# Binding a helical patch on HPr

How do you get a grip on a protein surface where greasy side chains sit right beside polar ones? At this site, isoleucines and a leucine lie among a serine, a tyrosine, an arginine and an aspartate. Covering them means displacing water, which is generally favorable for hydrocarbon and costly for a polar group that finds no new partner.

Our target is an HPr family phosphocarrier protein from Oscillospiraceae, and our binder is a helical miniprotein of 71 residues. The structures and binding outcomes here are all computed predictions, not measured results.

Here is the target: MYSTNIAISGIEKARAFVALTAKYPQIKITLNHNEYSIDAHSIIGILSLDLSKPIYLEAESDDMDAFIEELKPFTV

And here is the starting binder: SREAMIDALFEIVDAFKQAIRRAPRRDPQVIKREVFERYIGGLPDTPAVRELRRKADEVIERIIARIRANQ

The two are predicted to dock like this:
């Protein structure tokens, strides 16, 4: 299990994040804010979040090295 | 295309969020109707436009539910 806080404020970062998760459909990714948890592979879920605030990301897979590297521009 | 629909969805939802911030005391269902009329109202009745409306409706209704839960 890998976890970090991310920022996806603004429409350009949100689009880039959606594209990133689409590259790794095998990774189970959950976004958490307050008491709300959503599947990061759900564009509806992502867009429904308050993206002006940091989001707690949890990822689970056998091999996440490439994903973690590509996630770094979003980490805070 | 799928990418064009995703772009439109982001635009509609962003417009709704901006309108809510500018008028926090207005009924969010009224704002939703205005945004849908502006961004979808002039589009043809195709399967792609119906899917765009369905997805936008689902996102915006989740946002409205959260707004009302915090009041």
């Amino acid at each position: 299990m890998y976890s970090t806080n991310i920022a996806i404020s603004g429409i350009e970062k949100a689009r880039a994040f959606v594209a990133l998760t689409a590259k790794y459909p095998q990774i189970k990714i959950t976004l958490n804010h307050n008491e709300y948890s959503i599947d990061a592979h759900s564009i509806i879920g992502i867009l429904s979040l308050d993206l002006s605030k940091p989001i707690y990301l949890e990822a689970e897979s056998d091999d996440m090295d490439a994903f973690i590297e590509e996630l770094k521009p979003f980490t805070v | 295309s799928r990418e064009a629909m995703i772009d439109a969805l982001f635009e509609i939802v962003d417009a709704f969020k901006q309108a809510i911030r500018r008028a926090p005391r207005r009924d969010p269902q009224v704002i939703k109707r205005e945004v849908f009329e502006r961004y979808i109202g002039g589009l043809p009745d195709t399967p792609a436009v119906r899917e765009l409306r369905r997805k936008a409706d689902e996102v915006i209704e989740r946002i409205i539910a959260r707004i009302r839960a915090n009041q």

The binder's first helix lies against target I11, A14, R15, I43 and L47. Its third helix covers target I44, L47 and S48 and reaches Y36. We compare each mutant with the incumbent, the best design so far, and carry its changes forward only if it comes out ahead.

## Around the target's S48 and L47

We begin on the third helix with R66M, which scores about level with the incumbent. The arginine rests against target Y36 and hydrogen-bonds to the backbone of target S48. Methionine gives up that bond but touches both residues, so packing by a long, flexible chain may make up the difference. We keep the arginine.

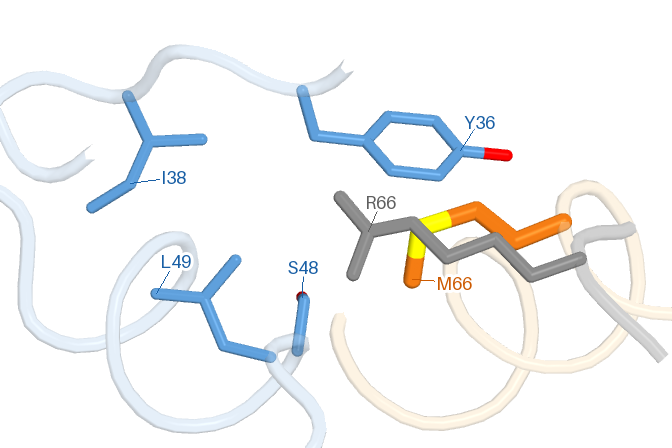
R66M beside target Y36 and S48, with the old side chain in gray, the new one in orange and target residues in blue. Dashes in these pictures mark polar contacts in a single prediction; the description keeps to bonds found in a majority of the models.

Next, K17A+R62V is predicted to weaken binding. Binder K17 hydrogen-bonds to the backbone of target L47 and L49, while binder R62 lies across target I44 and S48. Both replacements are shorter and may not reach, but the mutant has no reliable modelled pose, and we cannot divide the blame.

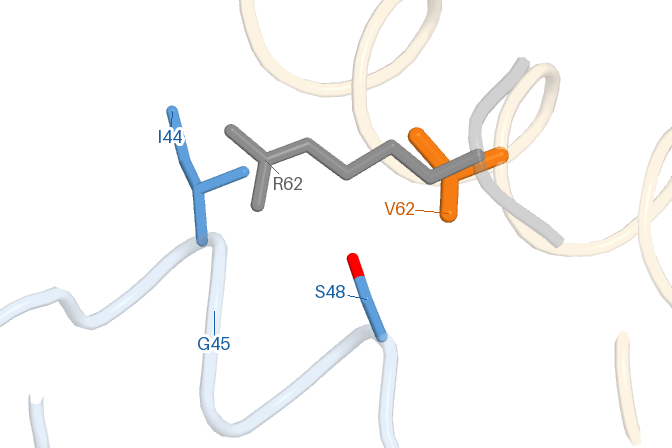
The R62V change, with target I44, G45 and S48.

With F10N+R66F, predicted affinity falls sharply. The ring of binder F10 sits among target I11, A14, R15, I43 and L47, largely nonpolar company for a small amide. At binder position 66, phenylalanine cannot donate arginine's hydrogen bond. Either change could contribute, and the mutant's placement is uncertain.

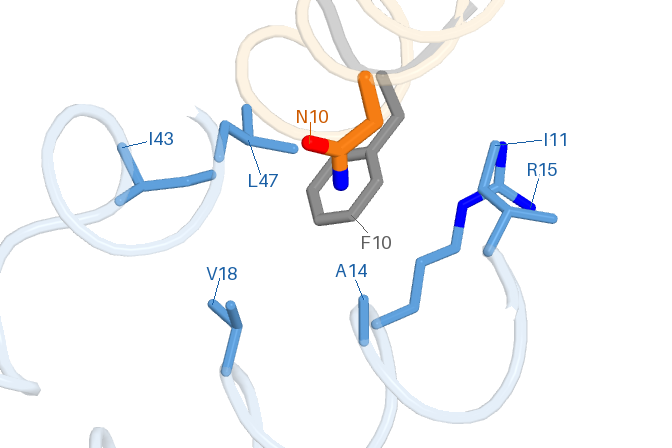
F10N laid onto the earlier design's pose, among target I11, A14, R15, I43 and L47.

R66D, on its own, scores below the incumbent and yields no trustworthy pose. Methionine is tolerated here, so losing the charge and hydrogen bond is unlikely to be the whole story. More plausibly, a short, negative side chain is poorly suited to lying along target Y36 and S48.

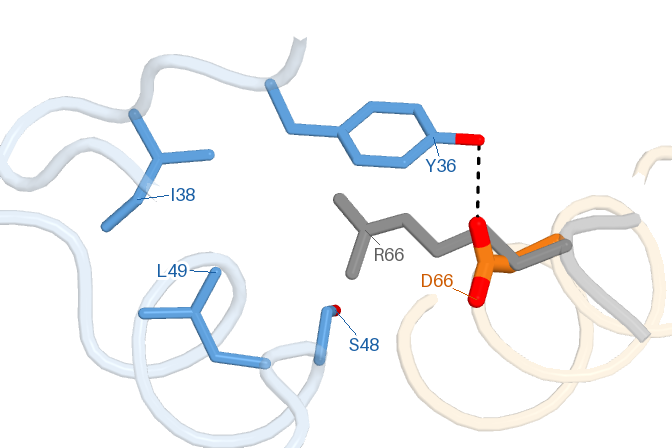
R66D near target Y36, I38, S48 and L49.

The R62H+R66I mutant is expected to be a weaker binder. The two arginines together span target I44, S48 and Y36, and histidine and isoleucine have less reach. That may explain the loss, though we have neither a dependable pose nor a test of either change alone.

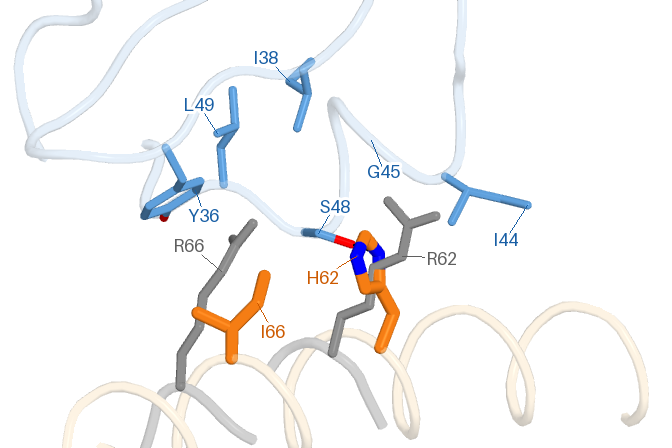
R62H+R66I, with target Y36, I44 and S48 among the neighbors.

V59K scores far below the incumbent. Binder V59 nestles against target I44, L47 and S48, in the middle of the interface. The lysine mutant cannot be placed with confidence, and the likely difficulty is fitting a long, charged chain into a confined spot with little water.

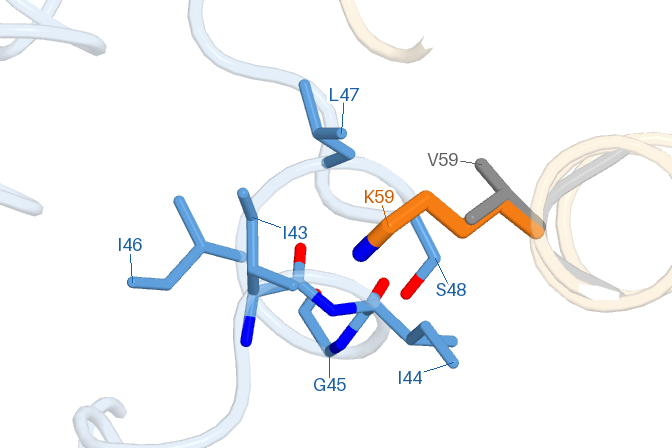
V59K superimposed on the earlier design's pose, facing target residues I43 through S48.

At the same position, V59T is predicted to strengthen binding. Threonine has nearly valine's shape, with a hydroxyl in place of a methyl. It keeps the contacts with target L47 and S48 and drops the one with I44, while binder R66 gains a further hydrogen bond to target S48. So this spot seems to accept some polarity in a compact, neutral side chain. The V59T mutant becomes the incumbent.

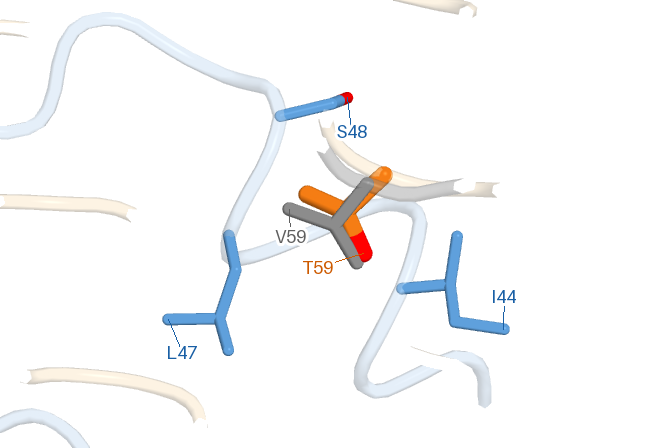
V59T against target I44, L47 and S48.

## The target's isoleucines and a binder loop

Over on the first helix, F10S is predicted to weaken binding greatly. In the incumbent, the phenylalanine touches target I11, A14 and L47. Serine is probably too small and polar to cover that surface, and no convincing bound arrangement emerges.

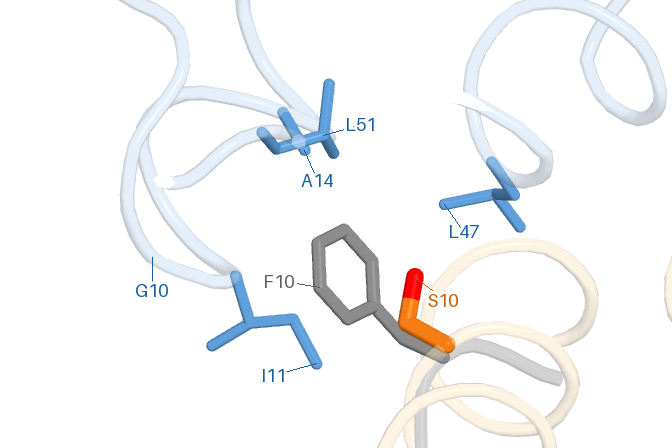
F10S laid onto the earlier design's pose, near target I11, A14 and L47.

Predicted affinity falls with K55E. Binder K55 leans on target I44, presumably through the hydrocarbon part of its chain. Glutamate shortens that stretch and reverses the charge. With the mutant's pose in doubt, we cannot say which matters more.

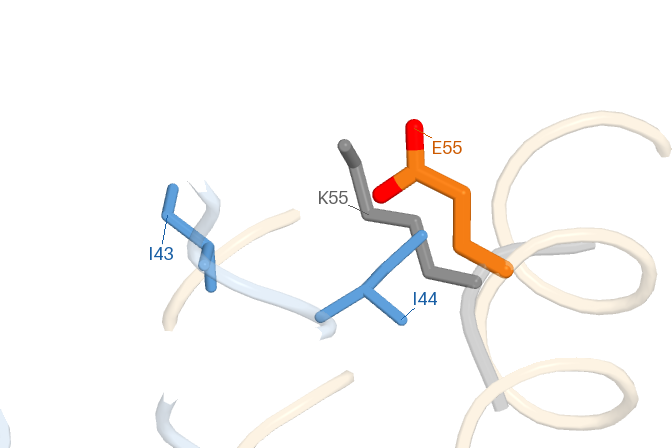
K55E alongside target I43 and I44.

A23S leaves predicted affinity essentially unchanged. This position lies in a binder loop, where neither alanine nor serine makes lasting contact with the target, so the added hydroxyl has no obvious partner across the interface. The incumbent stays.

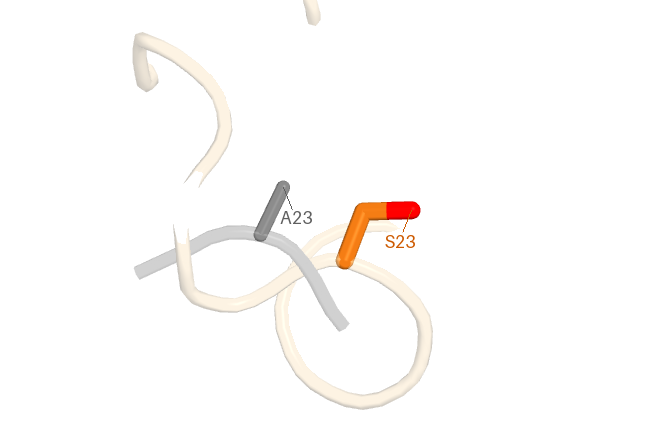
A23S, with no target residue near enough to draw.

E58H is expected to give a much weaker binder. Binder E58 lies against target I44, and the histidine mutant has no well-defined pose. A rigid ring may fit badly here, or the lost charge may have steadied the binder's own helix. The contact alone does not explain so large an effect.

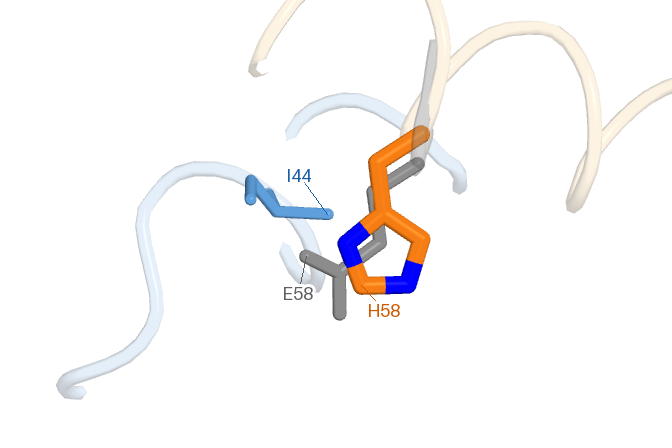
E58H next to target I44.

Now take F10I, which scores far above the incumbent. Phenylalanine touches target I11, A14 and L47; isoleucine keeps I11 and L47 and exchanges A14 for R15. Set this beside the serine result, and the inference is that the position needs hydrophobic bulk, with a branched aliphatic shape fitting better than a flat ring. We carry F10I forward along with V59T.

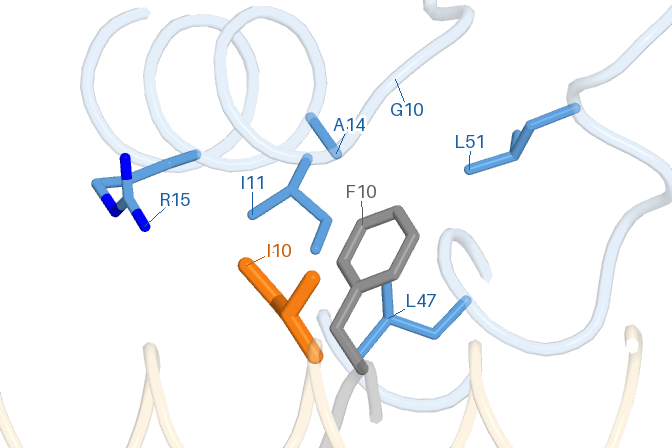
F10I among target I11, A14, R15 and L47.

## Along the target helix from I43 to S48

With I63S, predicted affinity falls steeply. Binder I63 presses against target S48, whereas serine only grazes it, and over on the first helix, binder L9 loses contact with target I43. The isoleucine's bulk may help seat the binder as a whole. Notice that a polar target residue does not automatically call for a polar partner.

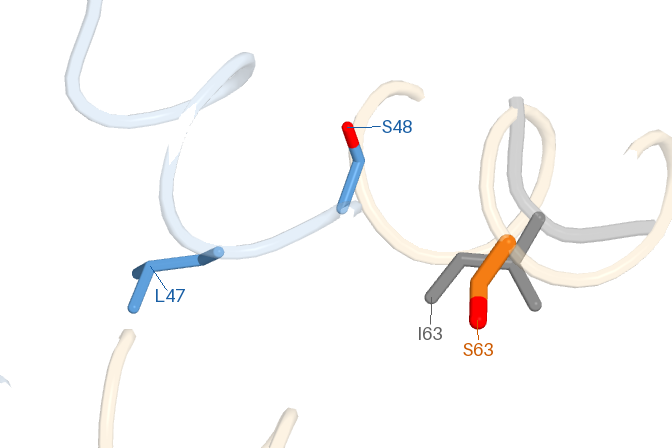
I63S opposite target L47 and S48.

L9F scores far below the incumbent. The leucine touches target I43 and L47, and phenylalanine keeps both while adding I44. Elsewhere, binder R66 gains packing against target S48, but binder I6 comes away from target I43. Perhaps the larger ring shifts the first helix out of position. Added contacts need not mean a better fit.

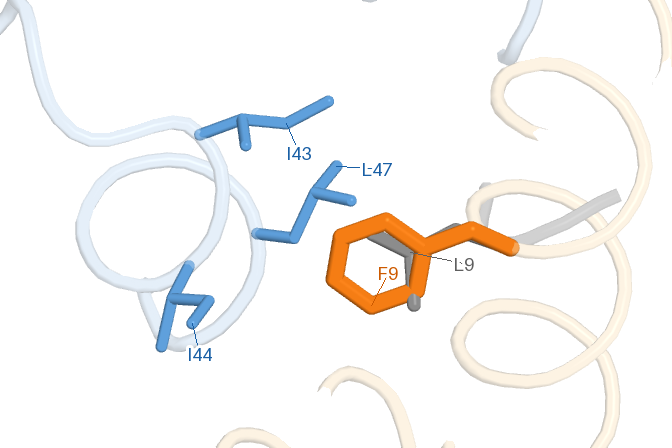
L9F with target I43, I44 and L47.

For K17N+K55M, predicted affinity rises. Binder N17 gives up lysine's hydrogen bonds to the backbone of target L47 and L49 and makes no persistent contact, while binder M55 stays against target I44. Binder R66 picks up a contact with target D50 and loses its extra hydrogen bond to target S48, keeping the one to the backbone. Binder D7 also loses packing against target R15.

Methionine may be a better neighbor for isoleucine than a charged lysine is, or the bonds from binder K17 may not have repaid the cost of shedding water. Neither change is tested alone, so the credit belongs to the pair, and both join the incumbent.

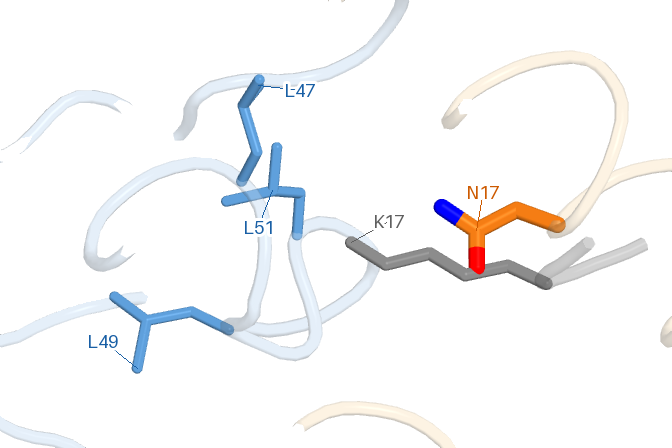
The K17N change, near target L47, L49 and L51.

L9E is predicted to weaken binding severely. In this incumbent, binder L9 rests on target L47. The mutant's pose is unresolved, but glutamate would probably bring a charge against that hydrocarbon. Taken with phenylalanine, this suggests that both size and nonpolar character matter here.

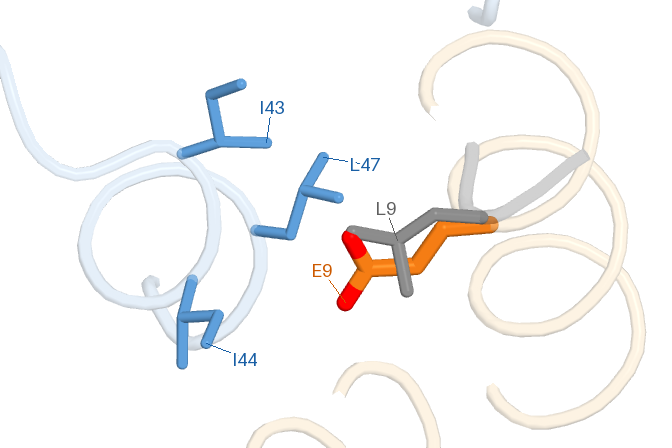
L9E facing target I43, I44 and L47.

## Across the binding face and out to the periphery

The I10D+R66N mutant is expected to be a far weaker binder, and it cannot be reliably positioned. Binder I10 contacts target I11, R15 and L47, and binder R66 contacts target Y36, D50 and the S48 backbone. You might imagine aspartate pairing with target R15, but it would also face nonpolar neighbors, while asparagine shortens the reach at position 66. Both changes may cost something.

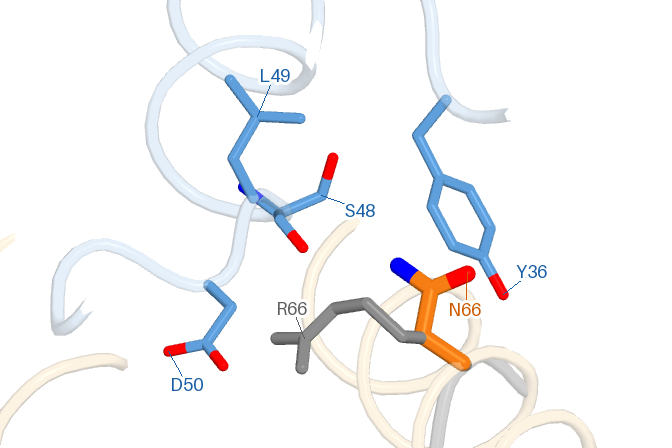
R66N overlaid on the earlier design's pose, with target Y36, S48, L49 and D50.

I6L+R66K scores far below the incumbent. Binder L6 retains isoleucine's contact with target I43 and adds V18. Binder K66 keeps target Y36 and the S48 backbone bond but loses D50, and binder V13 parts from target L47. Both changes are chemically conservative, yet together they seem to disturb how the binder sits. We cannot tell which is responsible.

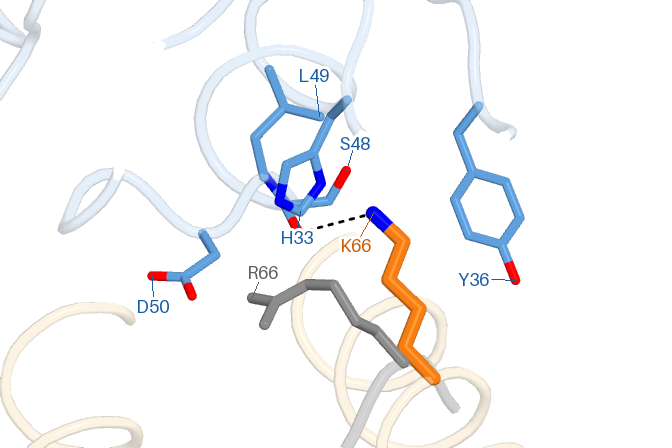
The R66K change, beside target H33, Y36, S48 and D50.

G42S scores about the same as the incumbent. Neither glycine nor serine in this binder loop engages the target consistently. Binder D7 regains packing against target R15, with no evident benefit, and we leave the change behind.

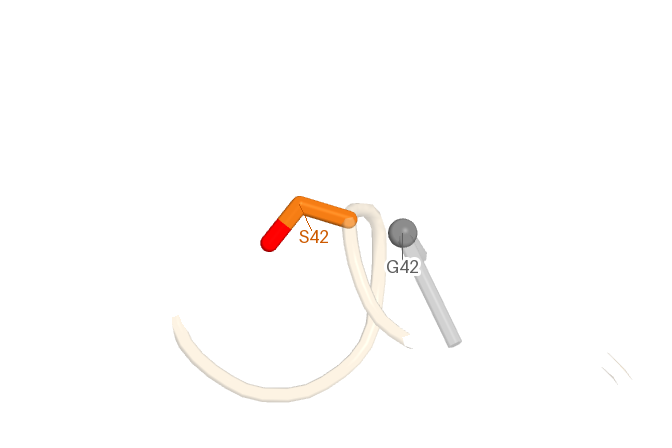
G42S, with no target residue close enough to appear.

## The whole interface

The best design overall is F10I+K17N+K55M+V59T. It scores far above the starting binder, and its interface is predicted with confidence.

Here is its sequence: SREAMIDALIEIVDAFNQAIRRAPRRDPQVIKREVFERYIGGLPDTPAVRELRRMADETIERIIARIRANQ

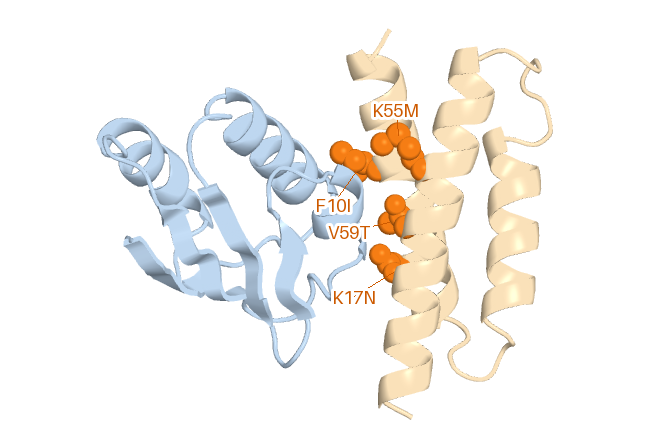
The final complex, with the target in pale blue, the binder in pale orange and the side chains that differ from the start as orange spheres.

So what does this target want? On the binder's first helix, the predictions favor an aliphatic face, with I6, L9, I10 and V13 covering target I11, I43 and L47. Beside it, binder D7 forms a salt bridge with target R15. Isoleucine is the best residue tried at position 10, and leucine at position 9. Phenylalanine does much worse at both, as do serine at 10 and glutamate at 9.

On the binder's third helix, the predictions favor compact, neutral threonine at 59, hydrophobic bulk at 63, and E58 and R62 retained against target I44. Methionine at 55 is favored in combination with asparagine at 17. Position 66 does well with a long, flexible arginine or methionine lying along target Y36 and S48.

The predictions argue against lysine at binder position 59, serine at 63, histidine at 58 and acidic residues at 55 or 66. Above all, they favor nonpolar side chains of closely matched size and shape over the target's hydrophobic patch, with charges kept out of its center.